How do you hold on to a surface that is both greasy and charged? Our target is the addiction module toxin RelE from the Patescibacteria group, and the site mixes aromatic and aliphatic side chains with lysines and arginines. A binder has to cover the hydrocarbon while leaving those charges in reach of water or a polar partner.

Here is the target: MYRVQFTESASKDLKKLDRRYLKAVNKALDKLADFPTVGKPLKGELQGFWKLRFSRYRIIYQIIERKLLIIVFEVRHRKDVYR

And here is the starting minibinder: MSEEYKRILKEKQEEAERLLRELEELVRKDKKYEETYLIYAFMLDLLFEIGRTAPEEEREKALEQISRALDELASYIAAASQ

Modelled complex:
């Protein structure tokens, strides 16, 4: 079973979330451990990374199969992705 | 994708919407339910994305996790309504 870890950058992203939603987002992200490939693989310079969108969030992460590890690099609110 | 899988997924999504509306009513009466409402609302949203995009070999696992989450939510609401 995969473990989910957060980079310092992703941890800072989580700390910026509305506190009412933080636990809900963390609990939802635990489902990545069971379904690592739910997102879309990125290409080009971001090859090796994955993008997932759910509710109002966009998540950038990496799957390290040999360690059964998912590393979350970015957690962004959809309001910030209007570009 | 099989028509049966799509139908089952739709039925479970409708159940999820009903249960979340029930829990939302409890939140309106007492905010102590808000944390659980948000946890299940976000978790179910992700689980249905998983179900909608799952490759064939993962669909049974996805449906099992959706069903488990719905059973847990229904049980929580029943207990809270006692």
């Amino acid at each position: 079973m995969y473990r989910v870890q957060f980079t310092e950058s992703a941890s800072k992203d989580l700390k910026k979330l509305d506190r009412r939603y933080l636990k809900a987002v963390n609990k939802a992200l635990d489902k990545l451990a069971d379904f690592p490939t739910v997102g879309k693989p990125l290409k080009g310079e971001l090859q090796g990374f994955w993008k997932l969108r759910f509710s109002r969030y966009r998540i950038i992460y990496q799957i390290i199969e040999r360690k059964l590890l998912i590393i979350v690099f970015e957690v962004r609110h959809r309001k910030d992705v209007y570009r | 994708m099989s028509e049966e899988y799509k139908r089952i997924l739709k039925e479970k999504q409708e159940e999820a919407e009903r249960l979340l509306r029930e829990l939302e009513e409890l939140v309106r009466k007492d905010k102590k339910y808000e944390e659980t409402y948000l946890i299940y609302a976000f978790m179910l949203d992700l689980l249905f994305e998983i179900g909608r995009t799952a490759p064939e070999e993962e669909r049974e696992k996805a449906l099992e996790q959706i069903s488990r989450a719905l059973d847990e939510l229904a049980s929580y609401i029943a207990a809270a309504s006692q």

Every structure and effect on binding here is computed, a plausible guess rather than a measurement. The binder meets the site with its second and third helices. Swaps are always in the binder, and each design is compared with the working design, the best so far.

We begin with histidine in place of Asp45 and alanine in place of Lys61. All told, this variant is predicted to bind far more weakly. Asp45 hydrogen-bonds to target Ser55, and Lys61 to the backbone of target Asp34. Either loss could matter, and we keep neither swap.

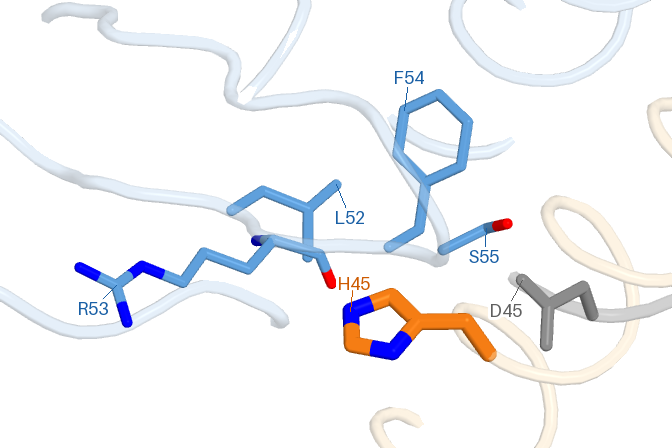
Histidine in place of Asp45 near target Phe54 and Ser55, with the old side chain gray, the new one orange and the target blue. Dashes in these pictures mark polar contacts in a single prediction; the text follows the consensus of the predictions, so the two can differ.

Next come serine in place of Glu35, leucine for Asp45, alanine for Glu58 and leucine for Gln65. The modelled interaction is greatly weakened. The new side chains cannot reproduce Glu35's salt bridge to target Lys23, or the hydrogen bonds from Asp45 to target Ser55 and from Gln65 to target Lys31 and Asp34.

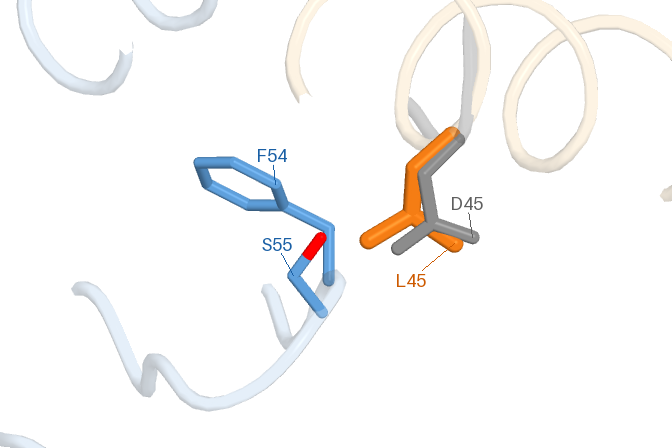
Leucine in place of Asp45, overlaid on the earlier pose, near target Phe54 and Ser55.

Swapped into the working design, arginine in place of Leu46 and glutamine in place of Leu47 severely impair predicted binding. Leu46 nestles against target Ala28, Leu52 and Phe54, an awkward place to bury a charge, while Leu47 lies against target Lys31.

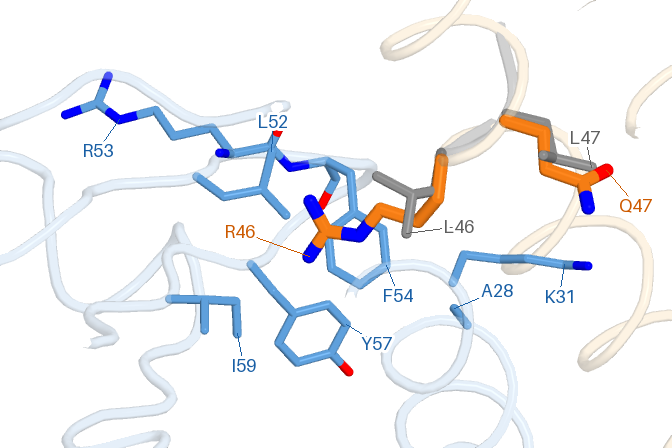
Arginine and glutamine in place of Leu46 and Leu47, overlaid on the earlier pose, near target Ala28, Lys31, Leu52 and Phe54.

If the binder acquires tyrosine in place of Phe42, we expect a much less stable complex. The phenylalanine sits among target Tyr21, Ala24, Val25 and Tyr57. Tyrosine adds only a hydroxyl, so I infer that this pocket lacks either room or a partner for it.

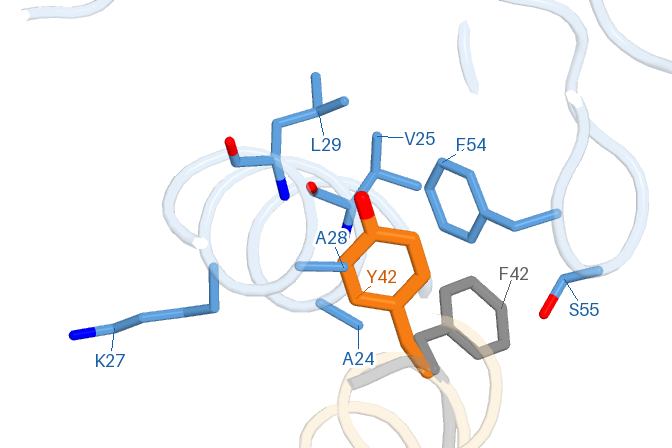
Tyrosine in place of Phe42, overlaid on the earlier pose, near target Ala24, Val25 and Phe54.

My read on glycine in place of Glu49 with methionine in place of Glu58 is a large predicted loss in affinity. Glu49 only grazes target Val38 and Arg53, and Glu58 target Phe35 and Thr37, so contacts explain little. Glycine might loosen the helix.

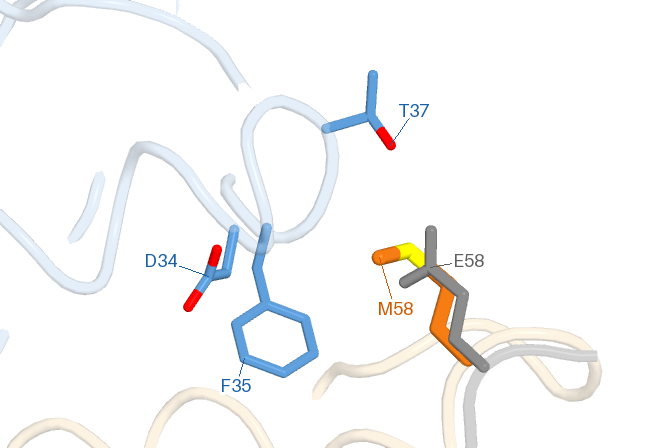
Methionine in place of Glu58 near target Asp34, Phe35 and Thr37.

Valine in place of Leu47 is classed by the prediction as strongly affinity-reducing. Lysine has a hydrocarbon stem beneath its charge, and leucine may be using that of target Lys31 as a packing surface that valine cannot match.

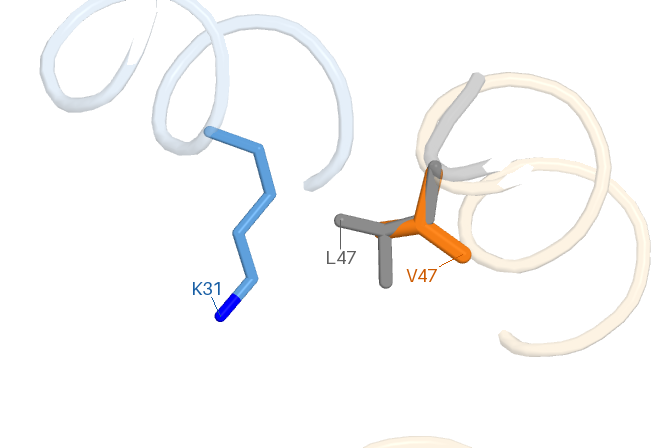
Valine in place of Leu47 beside target Lys31.

With glycine in place of Leu38, the binder is expected to hold the target far more weakly. Leucine rests on target Arg20 and Tyr21. Glycine offers them no side chain and is also a poor helix former.

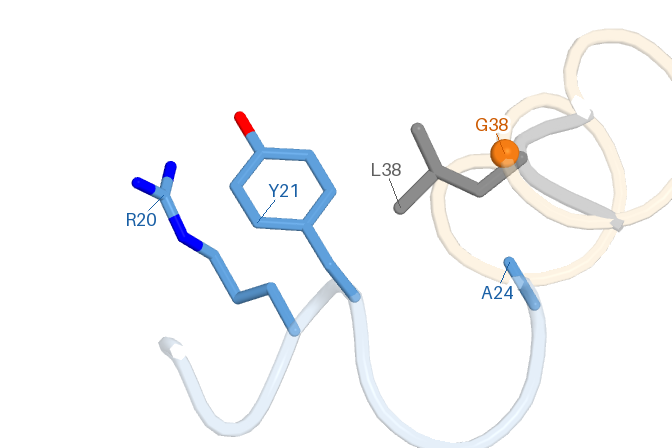
Glycine in place of Leu38, overlaid on the earlier pose, near target Arg20 and Tyr21.

With asparagine in place of Gln65, the computed interaction is sharply weakened. Glutamine hydrogen-bonds to target Lys31 and Asp34 while leaning on target Phe35. Asparagine has the same amide on a shorter arm, which suggests that reach matters. So far, the starting sequence remains our working design.

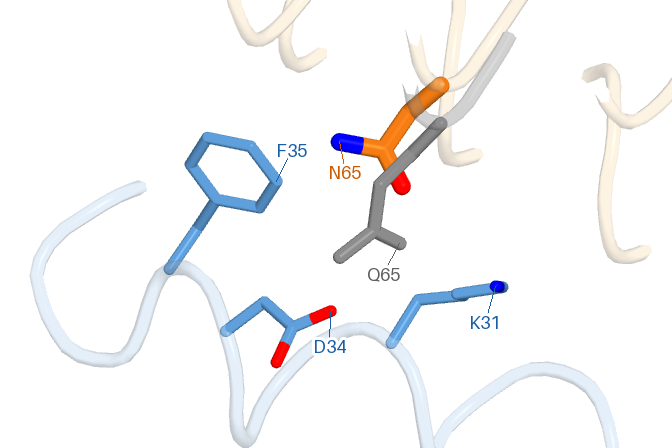
Asparagine in place of Gln65 near target Lys31, Asp34 and Phe35.

Putting phenylalanine in place of Leu38 and aspartate in place of Glu58 boosts predicted binding. Phe38 keeps the contact with target Tyr21 but gives up target Arg20, Asp58 just brushes target Phe35, and binder Glu35 loses its salt bridge. Ring-against-ring packing could explain the gain, though neither swap is tested alone. Both enter the working design.

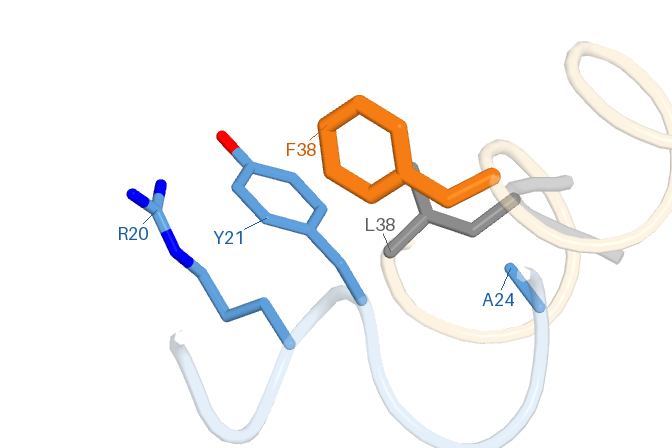
Phenylalanine in place of Leu38 near target Arg20, Tyr21 and Ala24.

Suppose we now put tryptophan in place of both Glu35 and Asp45, valine for Phe42 and tyrosine for Gln65. The complex is predicted to be far less stable, with no reliable placement of the binder. Valine probably underfills the pocket by target Tyr21 and Tyr57, while bulky rings replace the hydrogen-bonding partners of target Ser55 and Lys31.

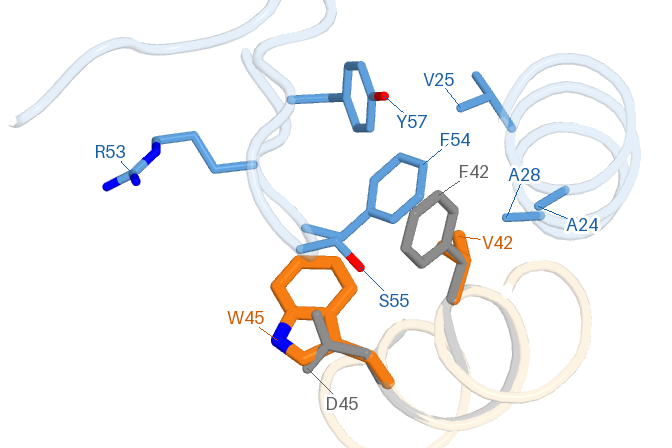
Valine and tryptophan in place of Phe42 and Asp45, overlaid on the earlier pose, near target Val25, Phe54, Ser55 and Tyr57.

Take arginine in place of Glu34, glutamine for Ile39, proline for Asp45 and glutamate for Asp58. The prediction points to a large loss in affinity. Glu34 pairs with target Arg20, which arginine should repel, and Ile39 gives nonpolar cover to target Lys23, Ala24 and Lys27. Proline may also kink the helix, so there are several suspects.

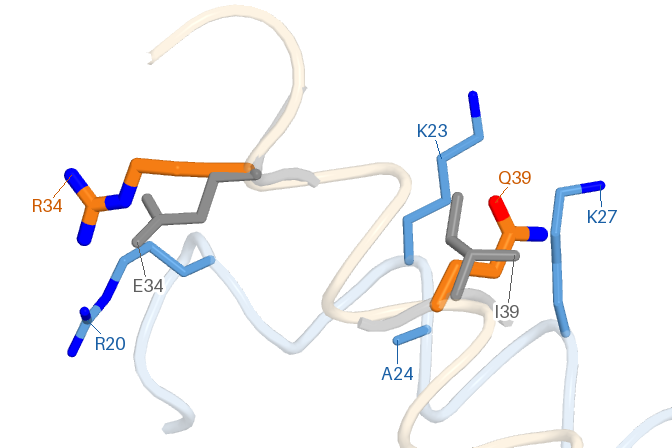
Glutamine and arginine in place of Ile39 and Glu34, overlaid on the earlier pose, near target Arg20, Lys23, Ala24 and Lys27.

Valine in place of Ile39, Leu46 and Ile50, together with arginine in place of Lys61, comes out as affinity-enhancing in the prediction. The valines keep their predecessors' partners, including target Leu52 and Phe54 for Val46, and target Phe35 and Val38 for Val50. Arg61 retains the bond to the backbone of target Asp34. Binder Glu49 now packs against target Val38, while Asp45 loses its bond to the target Ser55 side chain but keeps the one to its backbone. Perhaps smaller side chains let the helix settle more snugly. We carry the whole set forward.

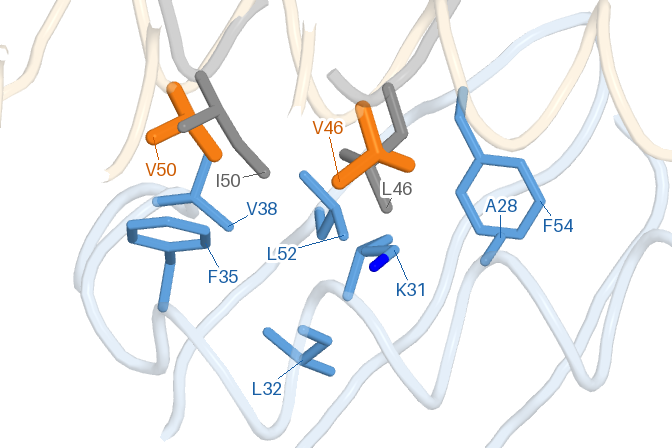
Valine in place of Leu46 and Ile50 near target Ala28, Phe35, Val38, Leu52 and Phe54.

Proline in place of Asp45 with isoleucine in place of Leu47 gives a variant predicted to bind much more weakly. Proline cannot supply the aspartate's bond to target Ser55, and isoleucine, branched close to the backbone like valine, may fit target Lys31 poorly.

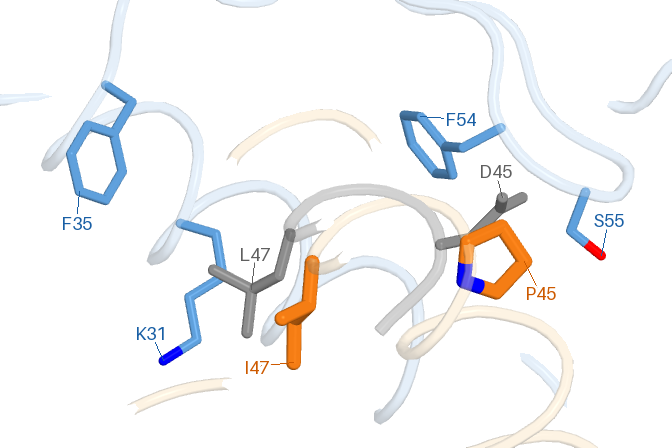
Proline and isoleucine in place of Asp45 and Leu47 near target Lys31, Phe35, Phe54 and Ser55.

With methionine in place of Glu49, the modelled interaction is much weakened. The glutamate packs against target Val38, a neighbor that ought to suit methionine too. The contacts do not explain this one.

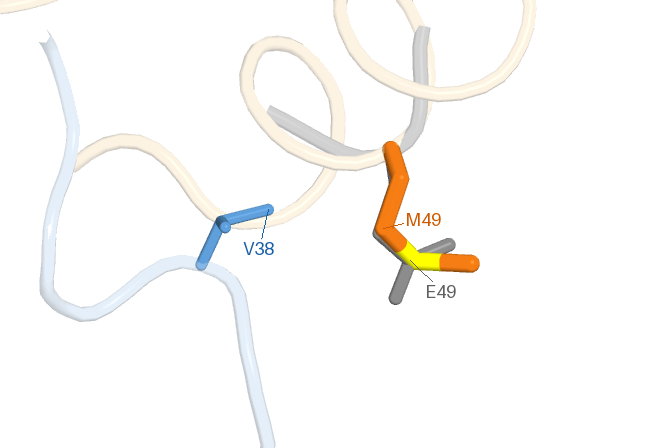
Methionine in place of Glu49, overlaid on the earlier pose, beside target Val38.

Brought into the working design, glutamate in place of Met43 improves predicted binding. Methionine packs against target Lys31, whereas glutamate lies against target Lys27 as well, and binder Glu35 regains its salt bridge to target Lys23. A negative charge plausibly suits the flanking lysines, although Glu43 shows no salt bridge of its own. We keep this swap.

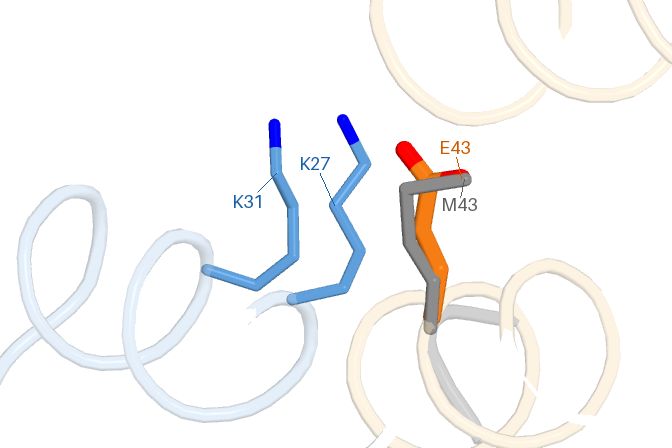
Glutamate in place of Met43 near target Lys27 and Lys31.

Give the binder tryptophan in place of Glu34, aspartate for Glu35, isoleucine for Phe38 and methionine for Gln65, and the expected complex is far less stable. These swaps disturb the salt bridges to target Arg20 and Lys23, the ring against target Tyr21 and the hydrogen bond to target Lys31, so we cannot single one out.

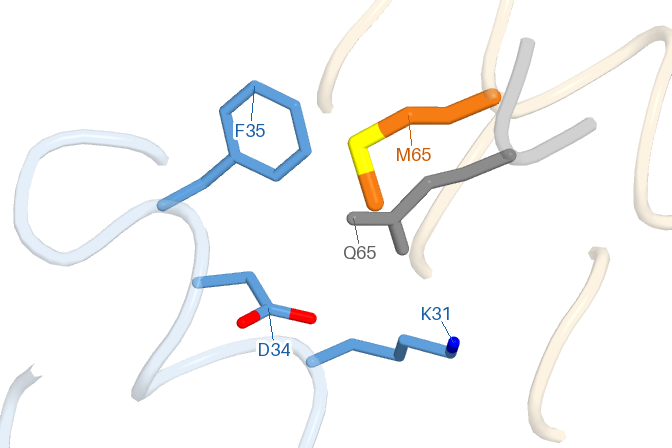
Methionine in place of Gln65 near target Lys31, Asp34 and Phe35.

What about glutamine in place of Leu47 on its own? I read the prediction as a large loss in affinity. Glutamine is long enough to reach target Lys31, so leucine's nonpolar shape probably matters as well as its length.

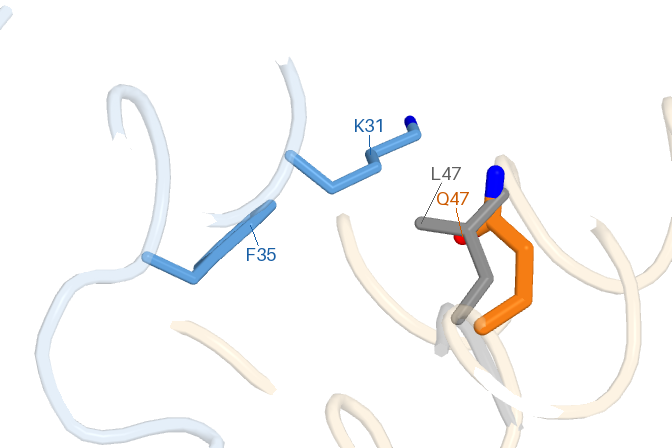
Glutamine in place of Leu47 near target Lys31 and Phe35.

Alanine in place of Leu47 with glutamate in place of Gln65 is classed as strongly affinity-reducing in the model. Both original residues touch target Lys31. Glutamate could in principle pair with it, but may be repelled by nearby target Asp34, and alanine offers little packing. Neither is kept.

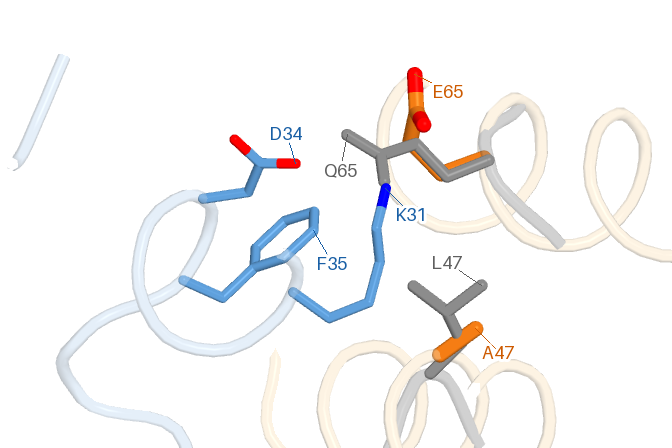
Glutamate and alanine in place of Gln65 and Leu47, overlaid on the earlier pose, near target Lys31, Asp34 and Phe35.

The best design overall is therefore the one that gained Glu43, on top of Phe38, Val39, Val46, Val50, Asp58 and Arg61. It is predicted to bind far better than the start, with a confidently modelled interface.

Here is its sequence: MSEEYKRILKEKQEEAERLLRELEELVRKDKKYEETYFVYAFELDVLFEVGRTAPEEDRERALEQISRALDELASYIAAASQ

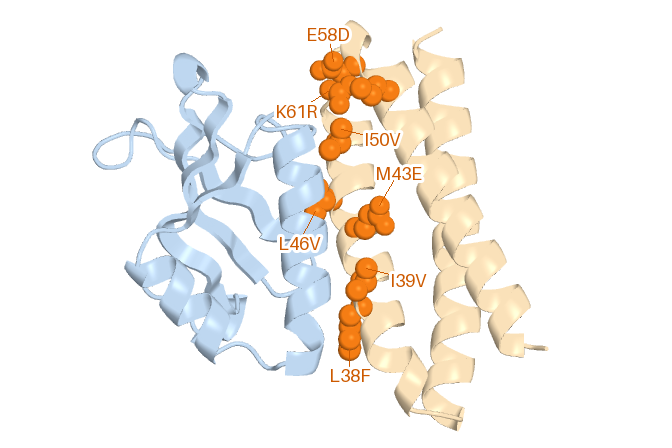
The final complex, with the target pale blue, the binder pale orange and side chains that differ from the start as orange spheres.

So what does this target want? The predictions favor a nonpolar core on the binder's second helix: Phe42 in the pocket around target Val25 and Tyr57, Phe38 against target Tyr21, and Leu47 against target Lys31. Compact valines suit positions 39, 46 and 50, at least as a group accompanied by Arg61.

Around that core, they favor glutamates at binder positions 34, 35 and 43, facing the target's Arg20, Lys23, Lys27 and Lys31, and retaining Glu49. Asp45 and Arg61 supply hydrogen bonds to the target backbone, though neither is tested alone, and Gln65 reaches target Lys31.

The clearest predicted changes to avoid are a hydroxyl on Phe42, glycine at 38, valine or glutamine at 47, methionine at 49 and a shorter amide at 65. On this surface, the predictions disfavor even some swaps that look conservative.